Q: Four side chains of a nanobody converge on one strand leucine of ribosome-binding factor A from Candidatus Tagabacteria. Which leucine is it, and what lies around it?
The target chain: MNNHKKERLQSLFQKLISVFLQRANIKDCLITVTHIEFSENLKNVKVFVSIYPEKEENNILKILEKQKSGLKKHLASKTRMKFLPNVNLEIDKGEKNRLRIEELLNK
The starting nanobody: EVQLVESGGGQVETGGSLRLSCQASGSAQEVQQQAWFRQRPGKEREFVATILIFEPFTTYGSSVKGRFTISRDNAKSTVYLQMNSLKPEDTAVYYCYASFDGKYSWGQGTQVTVSS

A: It is the target's Leu30. The nanobody's Phe37, Phe47, Thr50 and Tyr97 all pack against it. Around it, the target offers a helix with Lys15, Ser18, Val19, Gln22 and Arg23, a loop with Asp28, and a second helix with Glu95 and Arg98. The nanobody's Glu44 forms a salt bridge with the target's Lys55, and its Ser62 hydrogen-bonds to Asp28. Structures and outcomes alike are computed, not measured: each replacement's effect is inferred from how a structure prediction model rates the interface. Whether any design really binds is unknown.

Q: Predict what Q33L/F54Q does to target engagement. Residue 33 is in CDR1, residue 54 in CDR2.

A: Probably weaker engagement, so the starting nanobody remains the working design. There, Gln33 lightly touches the target's Gln22, Leu30, Ile31 and Thr32, while Phe54 packs on its Lys15. Leu33 does settle on Leu30, but Gln54 keeps only a slight contact with Lys15. A small amide may cover the lysine less well than an aromatic ring, though the two replacements are not separated here.

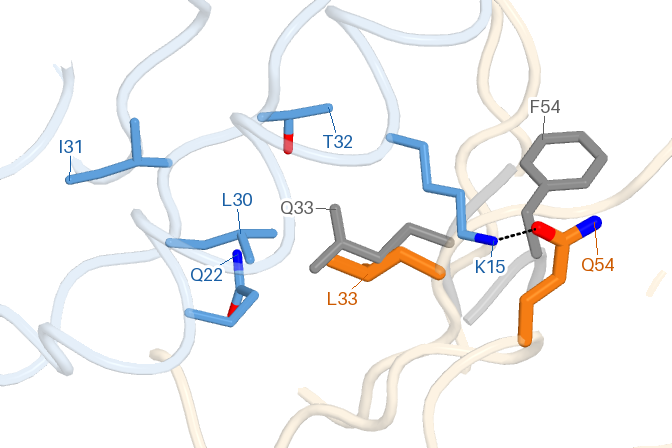
Q33L/F54Q in close-up, with the old side chains in gray, the new ones in orange, and the target's Lys15, Gln22, Leu30, Ile31 and Thr32 in blue. The close-ups each come from a single predicted structure, whose polar contacts are dashed; the description keeps to bonds found in a majority of the models.

Q: How does T50L/Y97T look for binding? Thr50 is in CDR2 and Tyr97 in CDR3.

A: Unremarkable, with predicted binding unchanged, and the working design stays as it is. Thr50 and Tyr97 both pack on the target's Leu30, and their replacements, Leu50 and Thr97, only graze it. The modelled pose also shifts: Phe47 leaves Leu30, and Leu52 leaves the target's Ser18 and Val19, while Tyr104 gains packing on Tyr52. The contacts don't explain why so much rearrangement costs nothing.

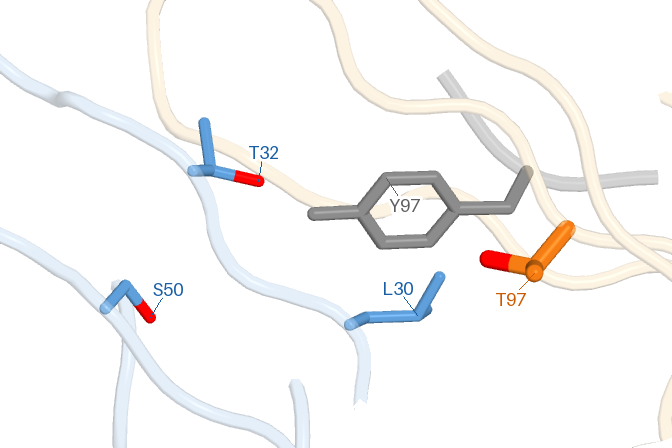
Y97T beside the target's Leu30, Thr32 and Ser50.

Q: Does L52I/Y104W improve, impair or maintain binding? Position 52 is in CDR2, position 104 in CDR3.

A: It likely maintains it, by this prediction, and neither replacement is adopted. Leu52 packs on the target's Ser18, Val19 and Gln22, and Ile52 keeps the first two. Tyr104 packs on Ser50 and Glu95. Trp104 gives up Ser50, but hydrogen-bonds to Glu95 and packs on Glu95, Arg98, Leu99 and Glu102. The larger aromatic finds more partners along the target's helix without a better prediction, and the contacts don't say why.

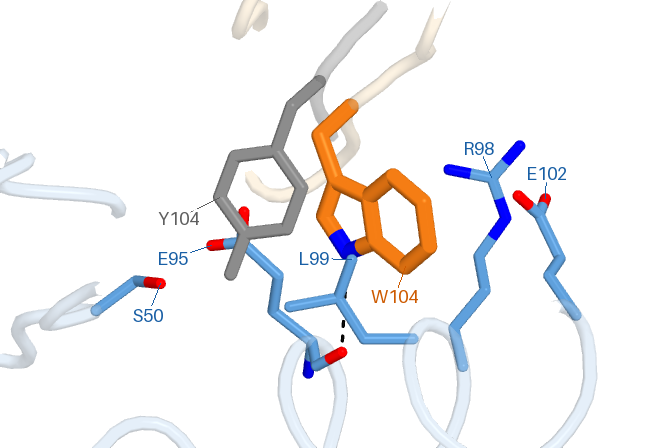
Y104W beside the target's Ser50, Glu95, Arg98, Leu99 and Glu102.

Q: Does I53V/Y104Q help or hurt? Ile53 is in CDR2, and Tyr104 is again the CDR3 residue next to Ser50 and Glu95.

A: It helps, according to the prediction, and both replacements enter the working design. Residue 53 has no steady target contact as either Ile or Val. Gln104 hydrogen-bonds to the target's Ser50 and Tyr52 and packs on Tyr52, Glu95 and Leu99, while its backbone hydrogen-bonds to Glu95 and Arg98. Tyr97 also gains a hydrogen bond to Thr32. A polar amide probably suits this largely polar patch, although the pair was tested only together.

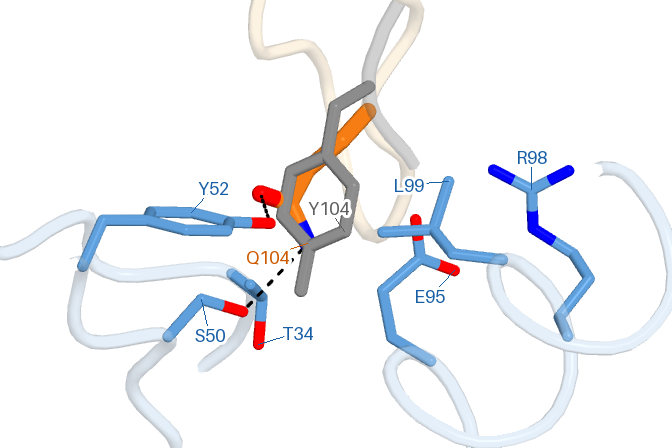
Y104Q beside the target's Thr34, Ser50, Tyr52, Glu95, Arg98 and Leu99.

Q: How does binding shift, if at all, with S99A/K103R? Both positions are in CDR3.

A: It is predicted to shift upward, and both replacements are carried forward. Residue 99 lightly touches the target's Thr32 before and after. Lys103 makes only passing contact with Glu95 and Arg98, whereas Arg103 forms a salt bridge with Glu95 and packs on Arg98 despite the like charge. Elsewhere, the nanobody's Glu55 gains a salt bridge with the target's Arg23, and Tyr97 packs on Thr32. The new pairing of opposite charges at Glu95 is a likely contributor.

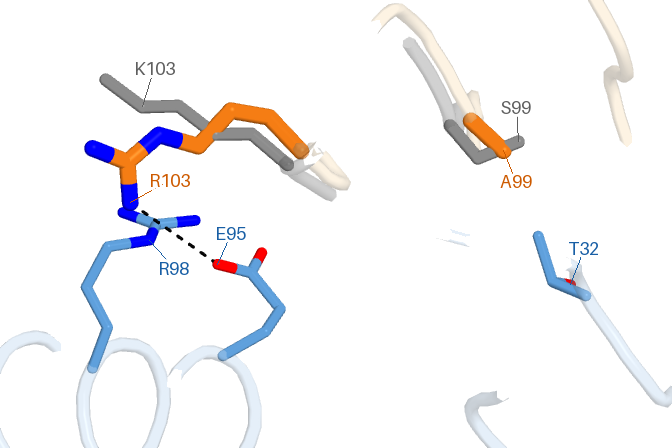
S99A/K103R beside the target's Thr32, Glu95 and Arg98.

Q: Is the target predicted to be held more firmly with L52N/G102S than by the working design? Residue 52 faces the target's first helix from CDR2, and residue 102 is in CDR3.

A: No, just as firmly, as far as the model can tell, so neither replacement is kept. Leu52 packs on the target's Ser18, Val19 and Gln22. Asn52 instead hydrogen-bonds to Ser18 and Gln22, with a further bond from its backbone to Gln22. Ser102 preserves Gly102's backbone-to-backbone hydrogen bond with Thr34. The new polar contacts of Asn52 may make up for the lost hydrophobic packing.

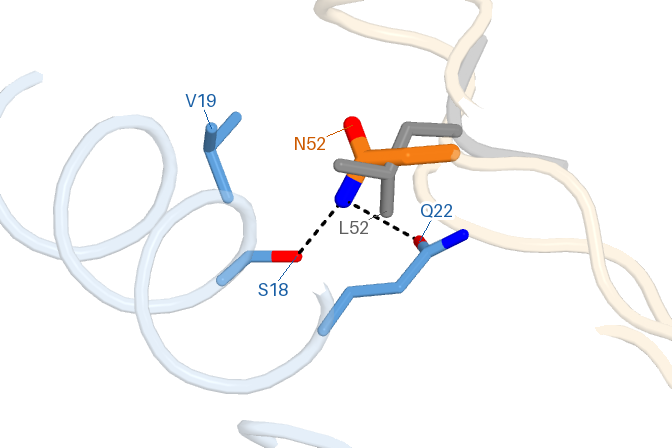
L52N beside the target's Ser18, Val19 and Gln22.

Q: Predict what T50S/R103L does to target engagement. It changes CDR2 beside Leu30 and the CDR3 arginine paired with Glu95.

A: Probably no change in engagement, and the working design keeps Thr50 and Arg103. Thr50 packs on the target's Leu30, while Ser50 hydrogen-bonds to Gln22. Leu103 still packs on Arg98 but cannot form the salt bridge with Glu95. Meanwhile the nanobody's Gln33 packs on Leu30 and hydrogen-bonds to Thr32 and to the backbone of Ile31. Those gains may offset the lost charge pair.

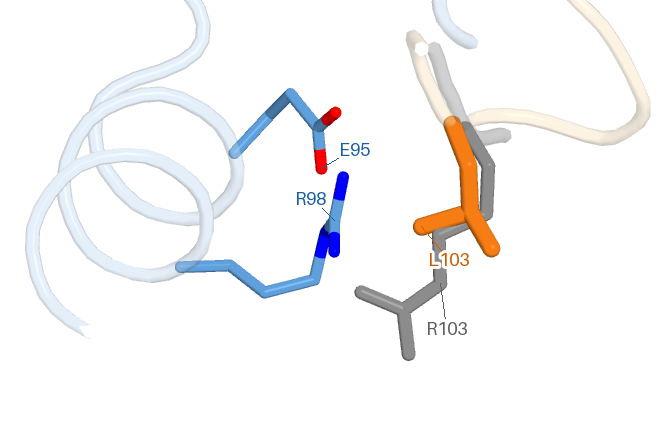
R103L beside the target's Glu95 and Arg98.

Q: How does F54E/Y97Q look for binding? Phe54 now packs on the target's Lys15 and Val19, and Tyr97 on its Leu30, Thr32 and Tyr52.

A: Poor; predicted binding deteriorates, and the working design is unchanged. Glu54 still packs on Lys15 and adds a salt bridge to it, but loses Val19. Gln97 only brushes Leu30 and Thr32, and Tyr97's hydrogen bond to Thr32 is gone. The salt bridges from Glu55 to the target's Arg23 and from Arg103 to its Glu95 disappear too. One new charge pair at Lys15 probably cannot repay losses this widespread.

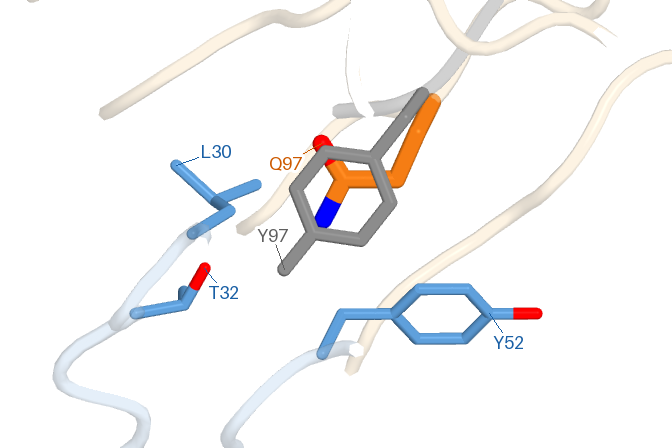
Y97Q beside the target's Leu30, Thr32 and Tyr52.

Q: Does F54Y/G102L improve, impair or maintain binding? It keeps an aromatic ring in CDR2 and puts a bulky side chain on the CDR3 glycine.

A: It likely impairs binding, and by a wide margin in the prediction, so both residues revert. Tyr54 keeps the target's Lys15 but loses Val19. Leu102 retains the backbone-to-backbone hydrogen bond with Thr34 and adds packing on His35. Elsewhere, Phe47 leaves Cys29, Tyr97 no longer packs on Thr32, and Arg103 loses its salt bridge with Glu95. These contacts point the same way as the result but don't fully explain its size, or which replacement is to blame.

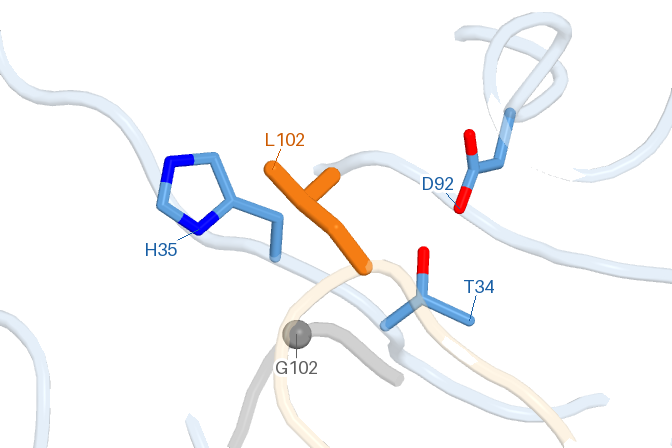
G102L beside the target's Thr34, His35 and Asp92.

Q: Does L52I/D101E help or hurt? The first is in CDR2, the second in CDR3.

A: Neither, on this prediction, and the working design stands. Ile52 holds on to the target's Val19 and Gln22 but leaves Ser18. Asp101 lightly touches Thr34, and Glu101 has no steady contact at all. Ala35 gains packing on Leu30, and Glu44 forms its salt bridge with Lys55. Isoleucine is about as large and as hydrophobic as leucine, which may be why the swap matters little.

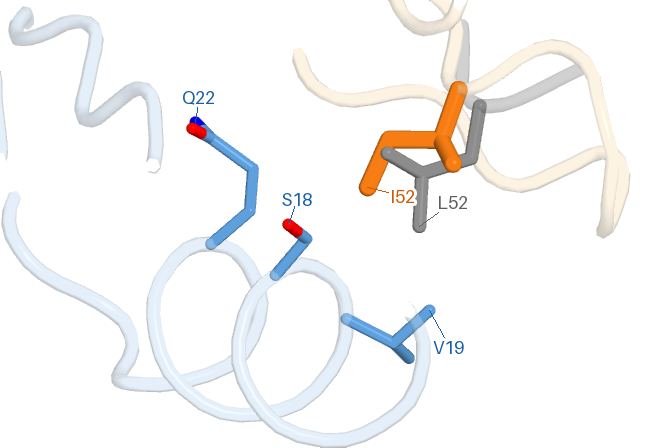
L52I beside the target's Ser18, Val19 and Gln22.

Q: How does binding shift, if at all, with F57L/Q104R? Phe57, in CDR2, packs on the target's Gln22 and Arg23, and Gln104 is the CDR3 amide beside Ser50.

A: It isn't predicted to shift, and neither replacement is taken up. Leu57 packs on the same two residues and adds a backbone hydrogen bond to Gln22. Arg104 keeps a hydrogen bond to Ser50 and gains a salt bridge with Glu95, but loses the bond to Tyr52, the packing on Leu99 and the backbone bonds to Glu95 and Arg98. Arg103 drops its own salt bridge with Glu95, so one arginine may simply be standing in for the other.

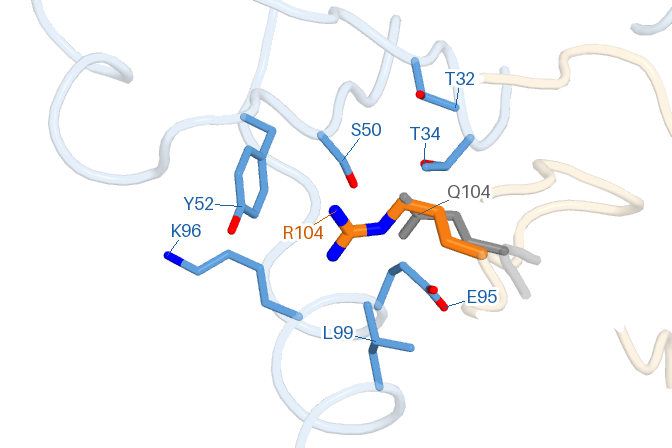
Q104R beside the target's Thr32, Thr34, Ser50, Tyr52, Glu95, Lys96 and Leu99.

Q: Would the model expect F54L/G102R to hold the target more firmly than the working design does? It revisits the CDR2 residue over Lys15 and the CDR3 glycine beside Thr34.

A: No, less firmly, the model predicts, so Phe54 and Gly102 stay. Leu54 still packs on the target's Lys15 but not on Val19. Arg102 packs on His35 and loses the backbone-to-backbone bond with Thr34. Glu55's salt bridge with Arg23 goes as well. The missing contact with Val19 may contribute, but the two replacements cannot be told apart.

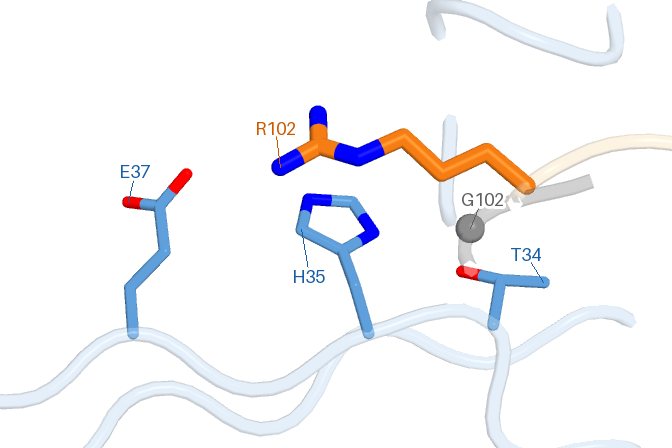
G102R beside the target's Thr34, His35 and Glu37.

Q: Predict what Q32F/Q33R does to target engagement. Both residues are in CDR1; Gln32 packs on and hydrogen-bonds to the target's Gln14, while Gln33 has only light contacts.

A: Probably stronger engagement, and both replacements join the working design. Phe32 gives up Gln14 and packs on the target's Thr32. Arg33 packs on Leu30 and hydrogen-bonds to Gln22 and to the backbone of Ile31. Glu44 regains its salt bridge with Lys55, though Gln104 loses its bond to Tyr52. A long, polar arginine plausibly makes more of this spot than glutamine does, but Phe32 arrived with it and may share the credit.

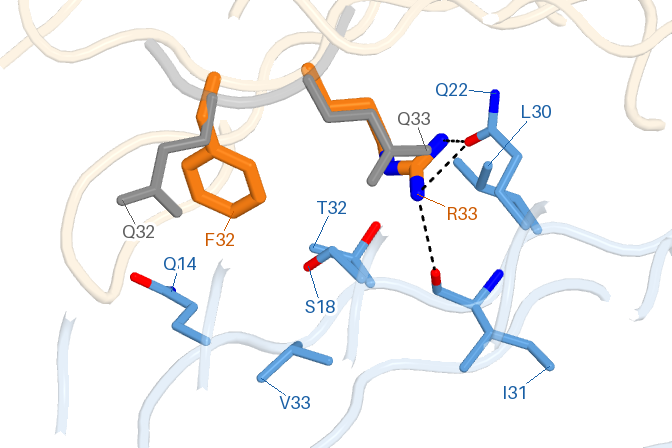
Q32F/Q33R beside the target's Gln14, Ser18, Gln22, Leu30, Ile31, Thr32 and Val33.

Q: How does R33Q/Q104R look for binding? It restores the original CDR1 glutamine and puts arginine back at position 104 in CDR3.

A: Poor; predicted binding deteriorates sharply, and the working design keeps Arg33 and Gln104. Gln33 hydrogen-bonds to the target's Thr32 but loses Arg33's contacts with Gln22, Leu30 and the Ile31 backbone. Arg104 packs on Ser50 without Gln104's hydrogen bond there, its backbone bonds to Glu95 and Arg98, or its packing on Leu99. Since both positions lose contacts, both may contribute.

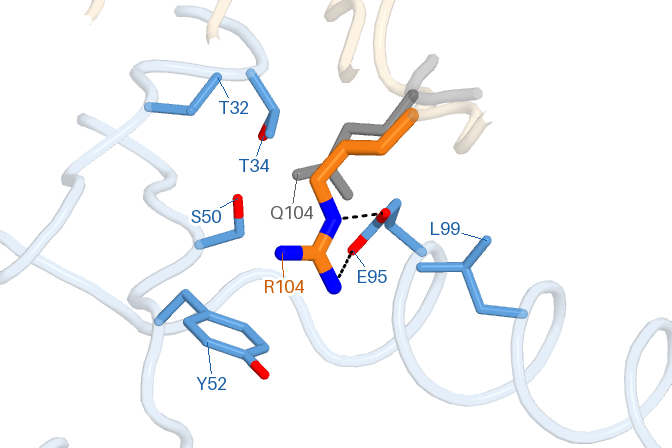
Q104R beside the target's Thr32, Thr34, Ser50, Tyr52, Glu95 and Leu99.

Q: Does E55D/G102T improve, impair or maintain binding? Glu55, in CDR2, lightly touches the target's Val19 and Arg23.

A: It likely maintains binding, in the model's estimate, so the working design doesn't change. Asp55 packs on Val19 and forms a salt bridge with Arg23. Thr102 loses the backbone-to-backbone bond with Thr34, keeping only light contact with Thr34, His35 and Glu95. The firmer charge pair may balance that loss.

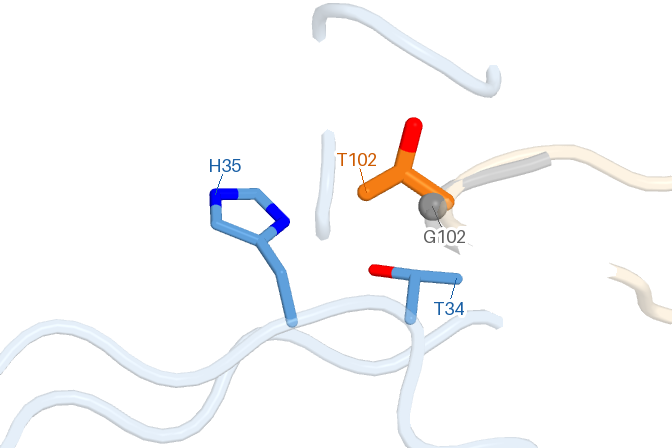
G102T beside the target's Thr34 and His35.

Q: Does F57Y/G102I help or hurt? It changes the CDR2 ring on Gln22 and Arg23, along with the CDR3 glycine.

A: Neither, by the prediction, and both original residues remain. Tyr57 keeps Phe57's packing and its backbone hydrogen bond to Gln22, then adds packing on Val19 and a hydrogen bond to Arg23. Ile102 packs on His35 but loses the backbone-to-backbone bond with Thr34. Gains at one position may cancel losses at the other.

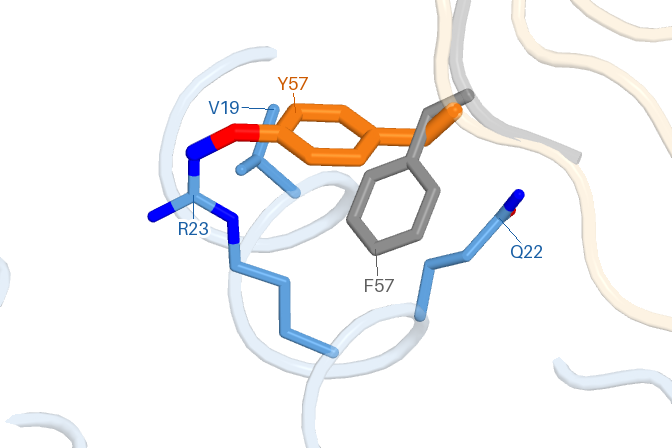
F57Y beside the target's Val19, Gln22 and Arg23.

Q: Which design comes out best overall?

A: The one carrying Q32F, Q33R, I53V, S99A, K103R and Y104Q, predicted to be far better than the start.
Its sequence: EVQLVESGGGQVETGGSLRLSCQASGSAQEVFRQAWFRQRPGKEREFVATILVFEPFTTYGSSVKGRFTISRDNAKSTVYLQMNSLKPEDTAVYYCYAAFDGRQSWGQGTQVTVSS

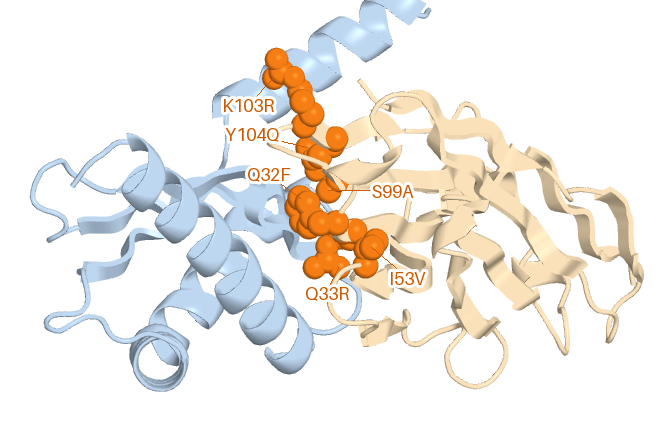
The whole final complex, with the target in pale blue, the binder in pale orange, and the side chains that differ from the start as orange spheres.

Q: What, then, does this target want from a binder?

A: The predictions favor a hydrophobic center with polar and charged contacts around it. Phe37, Phe47, Thr50 and Tyr97 cover the target's Leu30. The two phenylalanines were never varied; Thr50 tolerates Leu or Ser, and Tyr97 is a sensible choice rather than a proven need.

Position 54 favors phenylalanine, over Lys15 and Val19: designs with Gln, Glu, Tyr or Leu there all fell, though always alongside a second replacement. Positions 52 and 57 are forgiving, accepting the alternatives tried, which all keep touching the first helix.

Position 33 favors a long, polar arginine that reaches Gln22 and the Ile31 backbone. Near Glu95, arginine at 103 looks better than lysine, though leucine once matched it, and glutamine suits 104 better than tyrosine. An acid at 55 can pair with Arg23.

What to avoid, with some doubt because replacements came in pairs, is giving up Phe54, losing Arg33, or putting leucine or arginine at Gly102. Serine, threonine and isoleucine were tolerated there, so bulk alone isn't the rule.